# Substitutions in a minibinder against a Bacteroides DUF5041 protein

The target is a DUF5041 domain-containing protein from Bacteroides.

Target sequence: MLCLCVVAGIADAQEKKSQVIQSEPQLEDIYNVLEAMDIHMFRFELKEFLNKVYTVTAYMDEYENGKSPKQVHNIRLGKNIQSLNAVPEEHRQAFREIKHIPEGKNEWENIKEMSIYLRKSNDSTSVCTINVPGTMKGGAPLKLQAIEKYHSYIYYPCLFKFQPIQDTDHLKIPLILYGSAWLDKQHDIIRFCGEREIDPEMKAEILKDIPHYFVIGIELKAEKE

Starting binder sequence: GIRRKKENDTIIFIIDTTSEDDGNDYRIEVYVSDDSIYFIAYKLIDGEYIKTSEYNESGVKKEHQKAFIKPQLKNTYGVTEDYDFDLD

Modelled complex:
């Protein structure tokens, strides 16, 4: 008179099973996708410059061995602080709502941060995209050079060192160096700039080894009243 | 200068200007539709207009659209000319 129901209960406990469980992607998974796509993303906080009204411009300077530097792009981002005084009074409340301007304020912080994205758009061209949240999205193509004797266009970015700067009426601040790899002929290998940070004076010896690079930065010019 | 055209429900302004900052020629296109205003800027390089920036503003009710355009053009694109933006 052994009950089969009792044996069935024990059998369920002995038939433990494991299953695959799908879960939500995490931020790390998104970074892995960016890495697989060879997309370089940088974010810069600019709130410390909101002590003065500046017109902000993104610049891209090109450096080649044996040539003088050349500014290849200049993208106006606008004023970092904007005033409602330019808006007719009957429209100012609508502007406050669109721009999220707090009540009692007659100005808004138009540029307090920016992102810069670098990616190849084809074998010999990268695009530098500039995003200023709530203000504008810009960009420009960067024409790459092949590594000598190869049909390979290999570029990596590195950051400039950021130090406190005296606030003047005109600031030019380099942010990113985007430089070519090169052939080390003695060892027959491809080398890259390995610097974690570039001194903004650009006197580092490694810069002489980079045959072609861009400097991406911002220029801030104070309003004259 | 400024040009205006209308395509279906969208009014398009085309502004050709020379920047005092760098001396380059720019084209700014302004697309005005239902409740949104879209800005595209181009720089003239070697006879071709290359897109350099864009911005879209949603939620701009029709009665406010005209007043939104001028401050945006001045602030972001440095356009100082006082153009008339006819939305009719």
């Amino acid at each position: 008179m052994l009950c089969l129901c009792v044996v069935a209960g024990i059998a369920d406990a002995q038939e433990k099973k494991s299953q695959v469980i799908q879960s939500e992607p995490q931020l790390e998974d998104i970074y892995n996708v960016l890495e697989a796509m060879d997309i370089h993303m940088f974010r810069f906080e600019l709130k410390e410059f909101l002590n003065k009204v500046y017109t902000v411009t993104a610049y891209m300077d090109e450096y080649e061995n044996g040539k003088s530097p050349k500014q290849v792009h200049n993208i106006r981002l606008g004023k970092n602080i904007q005033s409602l005084n330019a808006v007719p009074e009957e429209h100012r409340q609508a502007f406050r709502e669109i721009k999220h301007i707090p009540e009692g304020k007659n100005e808004w912080e138009n540029i307090k941060e920016m992102s810069i994205y670098l990616r190849k758009s084809n074998d010999s061209t990268s695009v530098c995209t500039i995003n200023v949240p709530g203000t504008m999205k810009g960009g420009a193509p960067l024409k790459l050079q092949a590594i000598e004797k190869y049909h390979s266009y290999i570029y990596y970015p590195c950051l400039f060192k950021f130090q406190p700067i005296q606030d003047t009426d005109h600031l030019k601040i380099p942010l990113i160096l985007y430089g070519s790899a090169w052939l080390d002929k003695q060892h027959d290998i491809i080398r890259f700039c390995g610097e974690r940070e570039i001194d903004p004076e650009m006197k580092a010896e490694i810069l002489k080894d980079i045959p072609h690079y861009f400097v991406i930065g911002i220029e801030l010019k104070a309003e004259k009243e | 200068g400024i040009r205006r055209k209308k395509e279906n429900d969208t009014i398009i302004f085309i502004i050709d200007t020379t920047s005092e900052d760098d001396g380059n020629d720019y084209r700014i296109e302004v697309y005005v539709s239902d409740d949104s205003i879209y800005f595209i800027a181009y720089k003239l390089i070697d006879g071709e207009y290359i897109k350099t920036s864009e911005y879209n503003e949603s939620g701009v009710k029709k009665e406010h659209q005209k007043a939104f355009i001028k401050p945006q053009l001045k602030n972001t694109y440095g356009v100082t000319e006082d153009y008339d933006f006819d939305l009719d």

All structures and effects described here are model predictions, untested by experiment.

## K6R + T52I + P71F

With K6R + T52I + P71F applied, binding to the target is presumably enhanced. In the binder's helix, Pro71 only grazes the target, whereas Phe71 nestles among target Gln82, Ala86, Val87, Phe95 and Trp108. Filling this largely hydrophobic pocket is the likeliest source of the gain, though the substitutions are not tested separately. Binder Ile52 keeps threonine's backbone hydrogen bond to target Gly139, and position 6 makes no lasting contact. This mutant becomes the parent sequence.

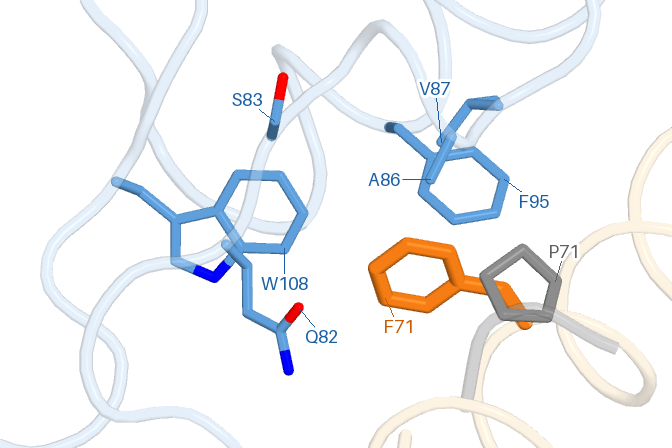
P71F beside target Gln82, Ala86, Val87, Phe95 and Trp108, with the old side chain gray, the new one orange and target residues blue. The close-ups each come from a single predicted structure, whose polar contacts are dashed; the text counts only contacts that most of the models share.

## K43P + S53T + F68L

Here is the call for K43P + S53T + F68L: predicted binding is down. Binder Thr53 settles against target Met136 and Gly138, but Leu68 keeps only target Phe95, losing phenylalanine's contact with Ile98. Pro43 gives up a faint contact with target Asn74 and, lacking a backbone NH, may disturb its own strand. Binder Tyr55 also slips away from target Gly134 and Met136. The parent sequence stays.

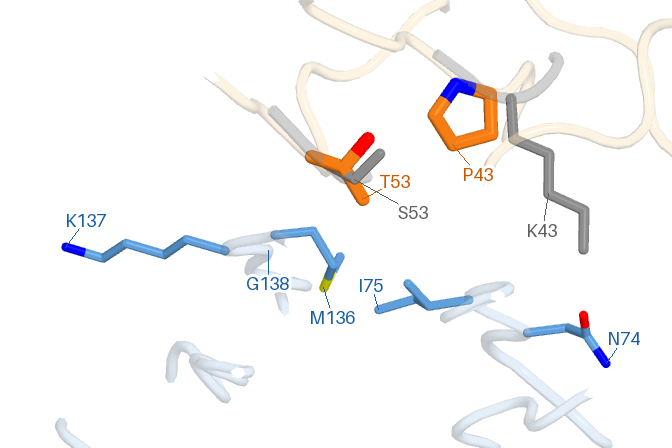
S53T and K43P, with target Asn74, Ile75, Met136, Lys137 and Gly138.

## I45V + S53A + F68L

In silico, I45V + S53A + F68L should not appreciably alter affinity for the target. Binder Val45 loses a marginal contact with target His73, and Ala53, like serine, only skims target Met136 to Gly138. Leu68 again lets go of target Ile98, which suggests that F68L alone does not explain the previous loss. The parent sequence is kept.

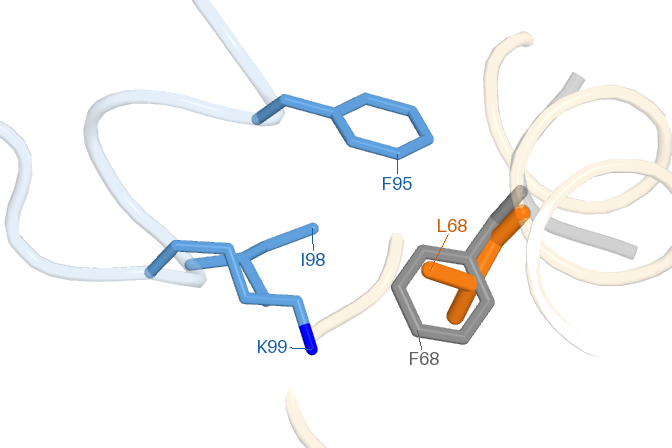
F68L, with target Phe95, Ile98 and Lys99.

## E54L + V60I + H64Y

The predicted binding call for E54L + V60I + H64Y against the target is a large loss. No reliable bound arrangement emerges, so only the old contacts can guide us. Binder Glu54 pairs its backbone with target Lys137, Val60 rests on target Ile98, and His64 hydrogen-bonds to target His91 while lying against Ala94. A bulkier tyrosine might crowd that target helix, but the cause is unresolved. The mutant is dropped.

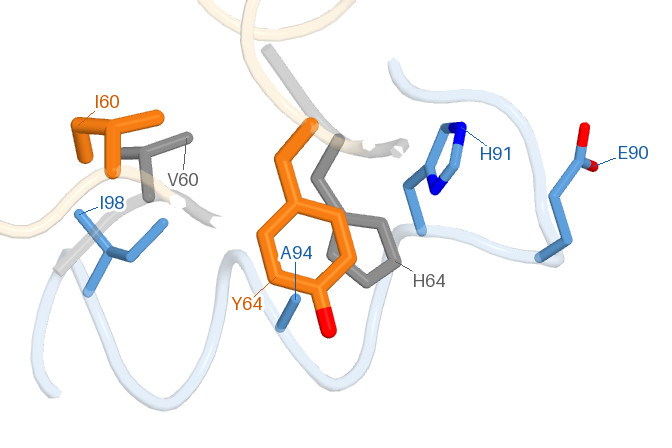
H64Y and V60I, with target Glu90, His91, Ala94 and Ile98.

## Y26F + Y55R + A67G

With Y26F + Y55R + A67G applied, binding is presumably much reduced. Again the complex cannot be modelled with confidence. In the parent sequence, Tyr55 covers target Gly134, Thr135 and Met136 and hydrogen-bonds to Lys99 and the Gly134 backbone. Arginine would replace that ring with a positive charge near the lysine. Gly67 may also loosen the binder's helix where alanine meets target His91, while binder Tyr26 has only a faint contact with target Asn74 to lose. Nothing is carried forward.

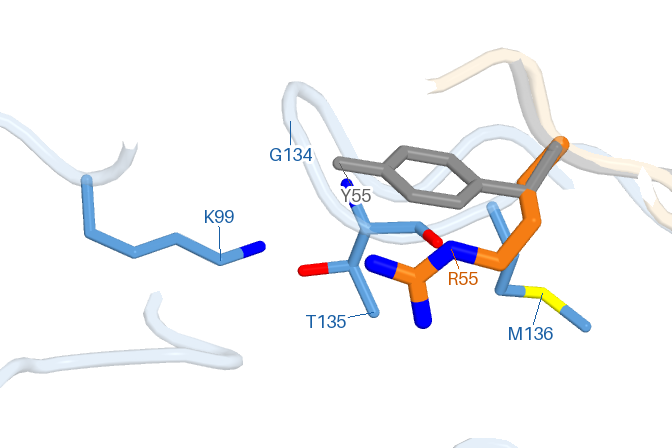
Y55R laid onto the parent's pose, with target Lys99, Gly134, Thr135 and Met136.

## K51A + E57K + F68L

Here is the call for K51A + E57K + F68L: computed binding is down. Binder position 51 hardly meets target Gly139 before or after, and Leu68 sheds target Ile98 as before. Lys57 still lies against Ile98, but reverses a charge near target Lys99, glutamate's salt-bridge partner in the starting design. Repulsion is plausible, although that bridge is absent from the parent sequence. Binder Tyr55 also loses target Gly134 and Met136. The parent sequence stands.

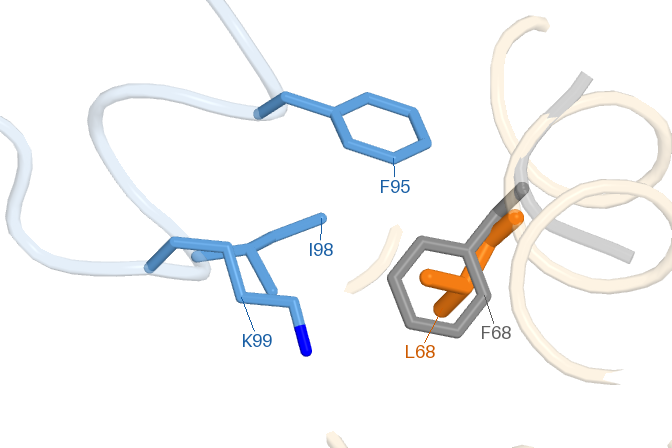
F68L, with target Phe95, Ile98 and Lys99.

## I52T + E57V + H64S

In silico, I52T + E57V + H64S should leave affinity about where it is. Binder Thr52 retains the bond to target Gly139, as expected for an interaction between backbones. Val57 has little contact with target Ile98, while Ser64 gives up target Ala94 but preserves the hydrogen bond to His91. A small polar side chain thus seems adequate at 64. The parent sequence is unchanged.

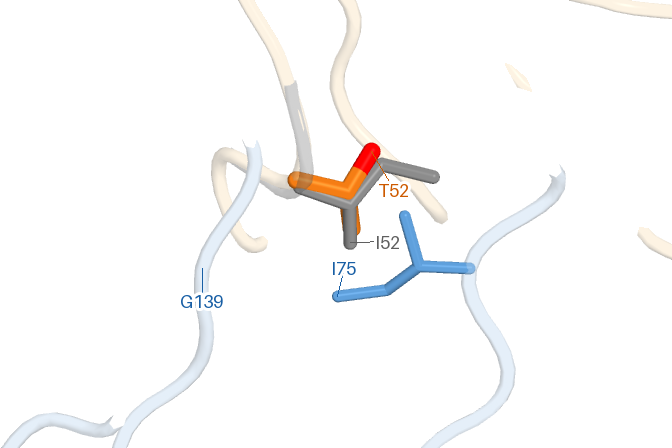
I52T, with target Ile75 and Gly139.

## I52F + Y55S + H64L

The predicted binding call for I52F + Y55S + H64L is a large loss. Some packing actually grows: binder Phe52 reaches target Ile75, and Leu64 spreads over target His91, Ala94, Phe95 and Ile98. However, leucine cannot hydrogen-bond to His91, and binder Ser55 keeps only target Met136, forfeiting tyrosine's hydrogen bonds and its other packing. Added hydrophobic contact apparently cannot replace these interactions. The mutant is set aside.

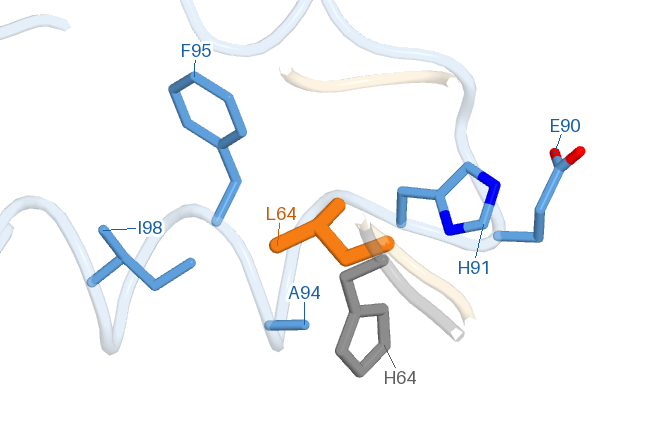
H64L, with target Glu90, His91, Ala94, Phe95 and Ile98.

## E57W + V60W + F71V

With E57W + V60W + F71V applied, binding is presumably far weaker. There is no trustworthy complex to inspect. Binder Glu57 and Val60 both rest on target Ile98, where a pair of tryptophans may not fit. Valine at 71 is probably too short to fill the pocket by target Phe95 and Trp108. Either problem could suffice, and the parent sequence stays.

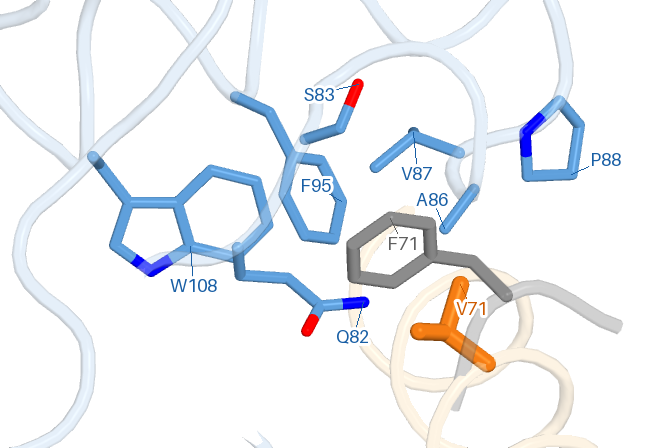
F71V, with target Gln82, Ala86, Val87, Phe95 and Trp108.

## Y55L + E63M + F68R

Here is the call for Y55L + E63M + F68R: predicted binding is sharply down. The model finds no convincing way to dock this mutant. Binder Leu55 lacks tyrosine's ring and hydroxyl, and Arg68 would bring charge to the hydrophobic patch of target Phe95 and Ile98. Binder Glu63 only brushes target His91, so its replacement probably matters less. Every mutant that replaces Tyr55 fares much worse, though always with other substitutions present. This one is also dropped.

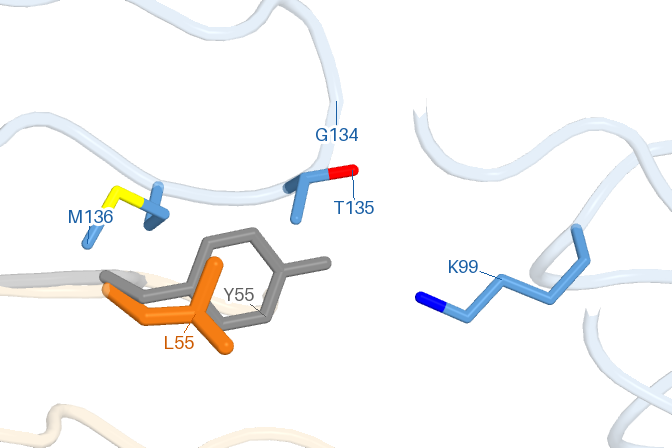
Y55L laid onto the parent's pose, with target Lys99, Gly134, Thr135 and Met136.

## E63N + H64I + A67R

In silico, E63N + H64I + A67R should lower affinity for the target. Binder Asn63 remains peripheral. Ile64 lies against target His91, Ala94 and Phe95 but, like leucine, lacks the hydrogen bond to His91. Arg67 trades alanine's His91 contact for target Pro88 and Phe95, and binder Phe71 loses target Gln82 and Ala86. The new side chains may be shifting the binder's helix out of its seat. The parent sequence is retained.

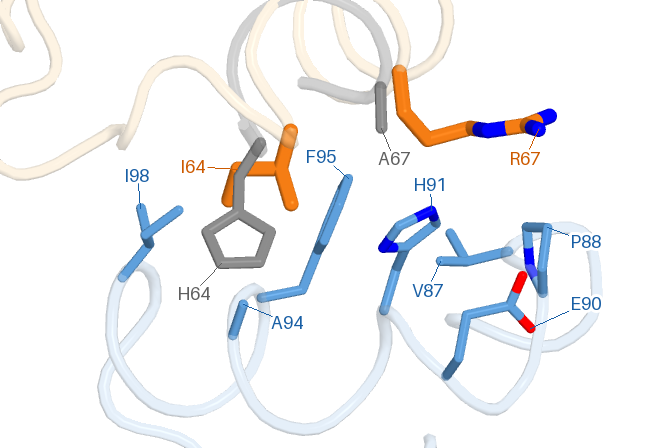
H64I and A67R, with target Val87, Pro88, His91, Ala94 and Phe95.

## A67S + F71W + T76Y

The predicted binding call for A67S + F71W + T76Y is a loss. Binder Ser67 still meets target His91. Trp71 keeps target Val87, Phe95 and Trp108 but exchanges Gln82 and Ala86 for Lys99, suggesting that the larger ring sits differently. Tyr76 reaches target Leu77, Gly78 and Thr135 and hydrogen-bonds to Asn110, yet loses threonine's backbone hydrogen bond with target Arg76. None of these substitutions is kept.

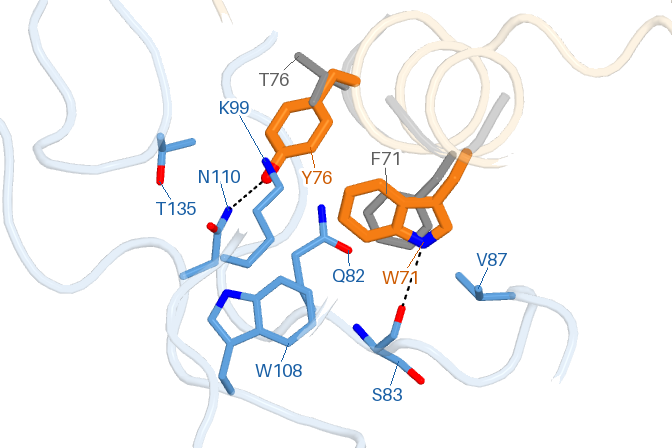
F71W and T76Y, with target Gln82, Val87, Lys99, Trp108, Asn110 and Thr135.

## D21L + I50H + I52V

With D21L + I50H + I52V applied, binding is presumably reduced. The local contacts do not explain why: binder His50 meets target Pro141 more fully than isoleucine, Val52 keeps the bond to target Gly139, and position 21 has no stable partner in either design. Farther off, binder Thr76 loses its bond with target Arg76, and binder Tyr55 loses its packing against target Gly134. The parent sequence stays.

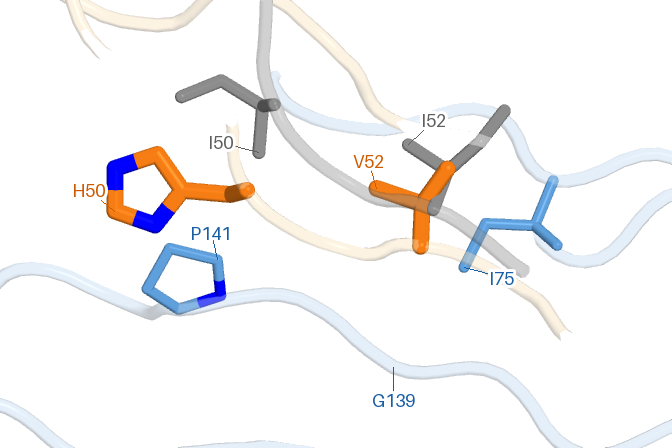
I52V and I50H, with target Ile75, Gly139 and Pro141.

## D34E + A41Q + V60L

Here is the call for D34E + A41Q + V60L: predicted binding is up. Binder positions 34 and 41 form no lasting target contacts, and Leu60, in a loop, rests on target Ile98 as valine does. Elsewhere, binder Ser53 gains target Met136, binder Ala67 gains target Phe95, and the salt bridge from binder Glu57 to target Lys99 returns. The longer leucine may seat this region better, though indirect effects of the other substitutions cannot be excluded. This mutant becomes the parent sequence.

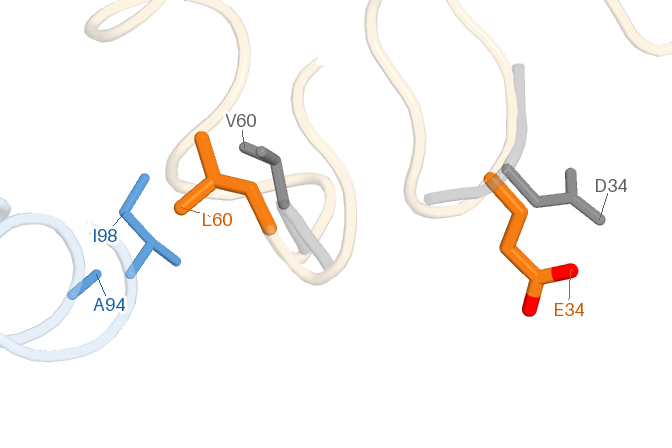
V60L and D34E, with target Ala94 and Ile98.

## N24F + D25K + I45V

In silico, N24F + D25K + I45V should raise affinity for the target. Binder Asn24 only skims target Asn74, whereas Phe24 lays its ring against target Gln71 and Val72. Lys25 and Val45 have no stable target partners. Binder Lys43 switches its hydrogen bonding from target Asn74 to His73 and the Val72 backbone, while binder Tyr55 loses its bond to target Gly134. A better hold on this target strand plausibly explains the gain, and all three substitutions are kept.

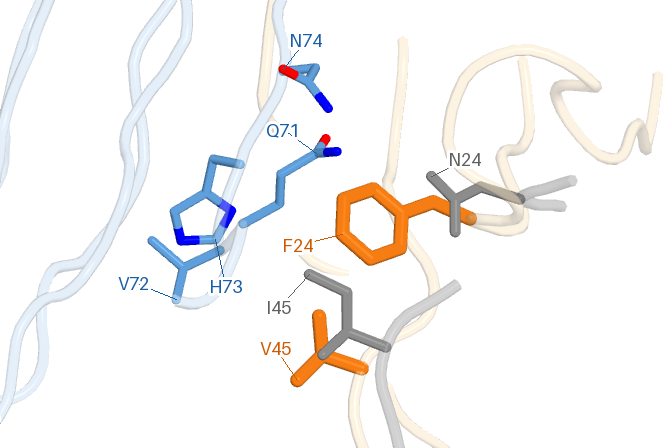
N24F and I45V, with target Gln71, Val72, His73 and Asn74.

## The final design

The best design carries K6R + N24F + D25K + D34E + A41Q + I45V + T52I + V60L + P71F. It has a confidently modelled interface and is predicted to bind far better than the starting binder.

Final binder sequence: GIRRKRENDTIIFIIDTTSEDDGFKYRIEVYVSEDSIYFIQYKLVDGEYIKISEYNESGLKKEHQKAFIKFQLKNTYGVTEDYDFDLD

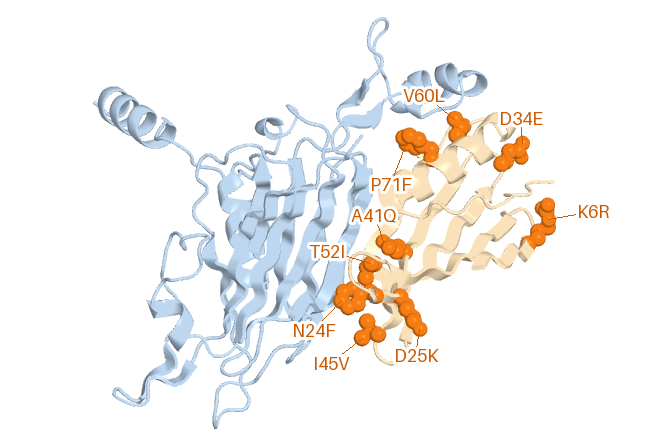
The final complex, with the target pale blue, the binder pale orange and side chains that differ from the start as orange spheres.

## What this target wants from a binder

The predictions favor hydrophobic side chains of moderate size against the target's helical face: Phe71 in the pocket by target Val87, Phe95 and Trp108, Leu60 on target Ile98, and Phe68 across Phe95 and Ile98, with leucine sometimes tolerated at 68. Nearby, they favor a small Ala67, a polar residue at 64 that can hydrogen-bond to target His91, and Glu57 opposite target Lys99, though valine seems acceptable there.

Along the target's strands, they favor backbone pairing of binder positions 52 and 54 with target Gly139 and Lys137, and backbone bonds from binder Asn75 and Thr76 to target Arg76. Binder Tyr55 appears worth preserving for its contacts with target Thr135 and Lys99, as do binder Phe24 and Lys43 beside target Gln71 to His73.

The predictions disfavor mutants that replace Tyr55, put large nonpolar residues at 64, crowd target Ile98 with tryptophans, place positive charge at 57, 67 or 68, or swap Phe71 for valine or tryptophan. Because the substitutions come in groups, each of these preferences remains an inference.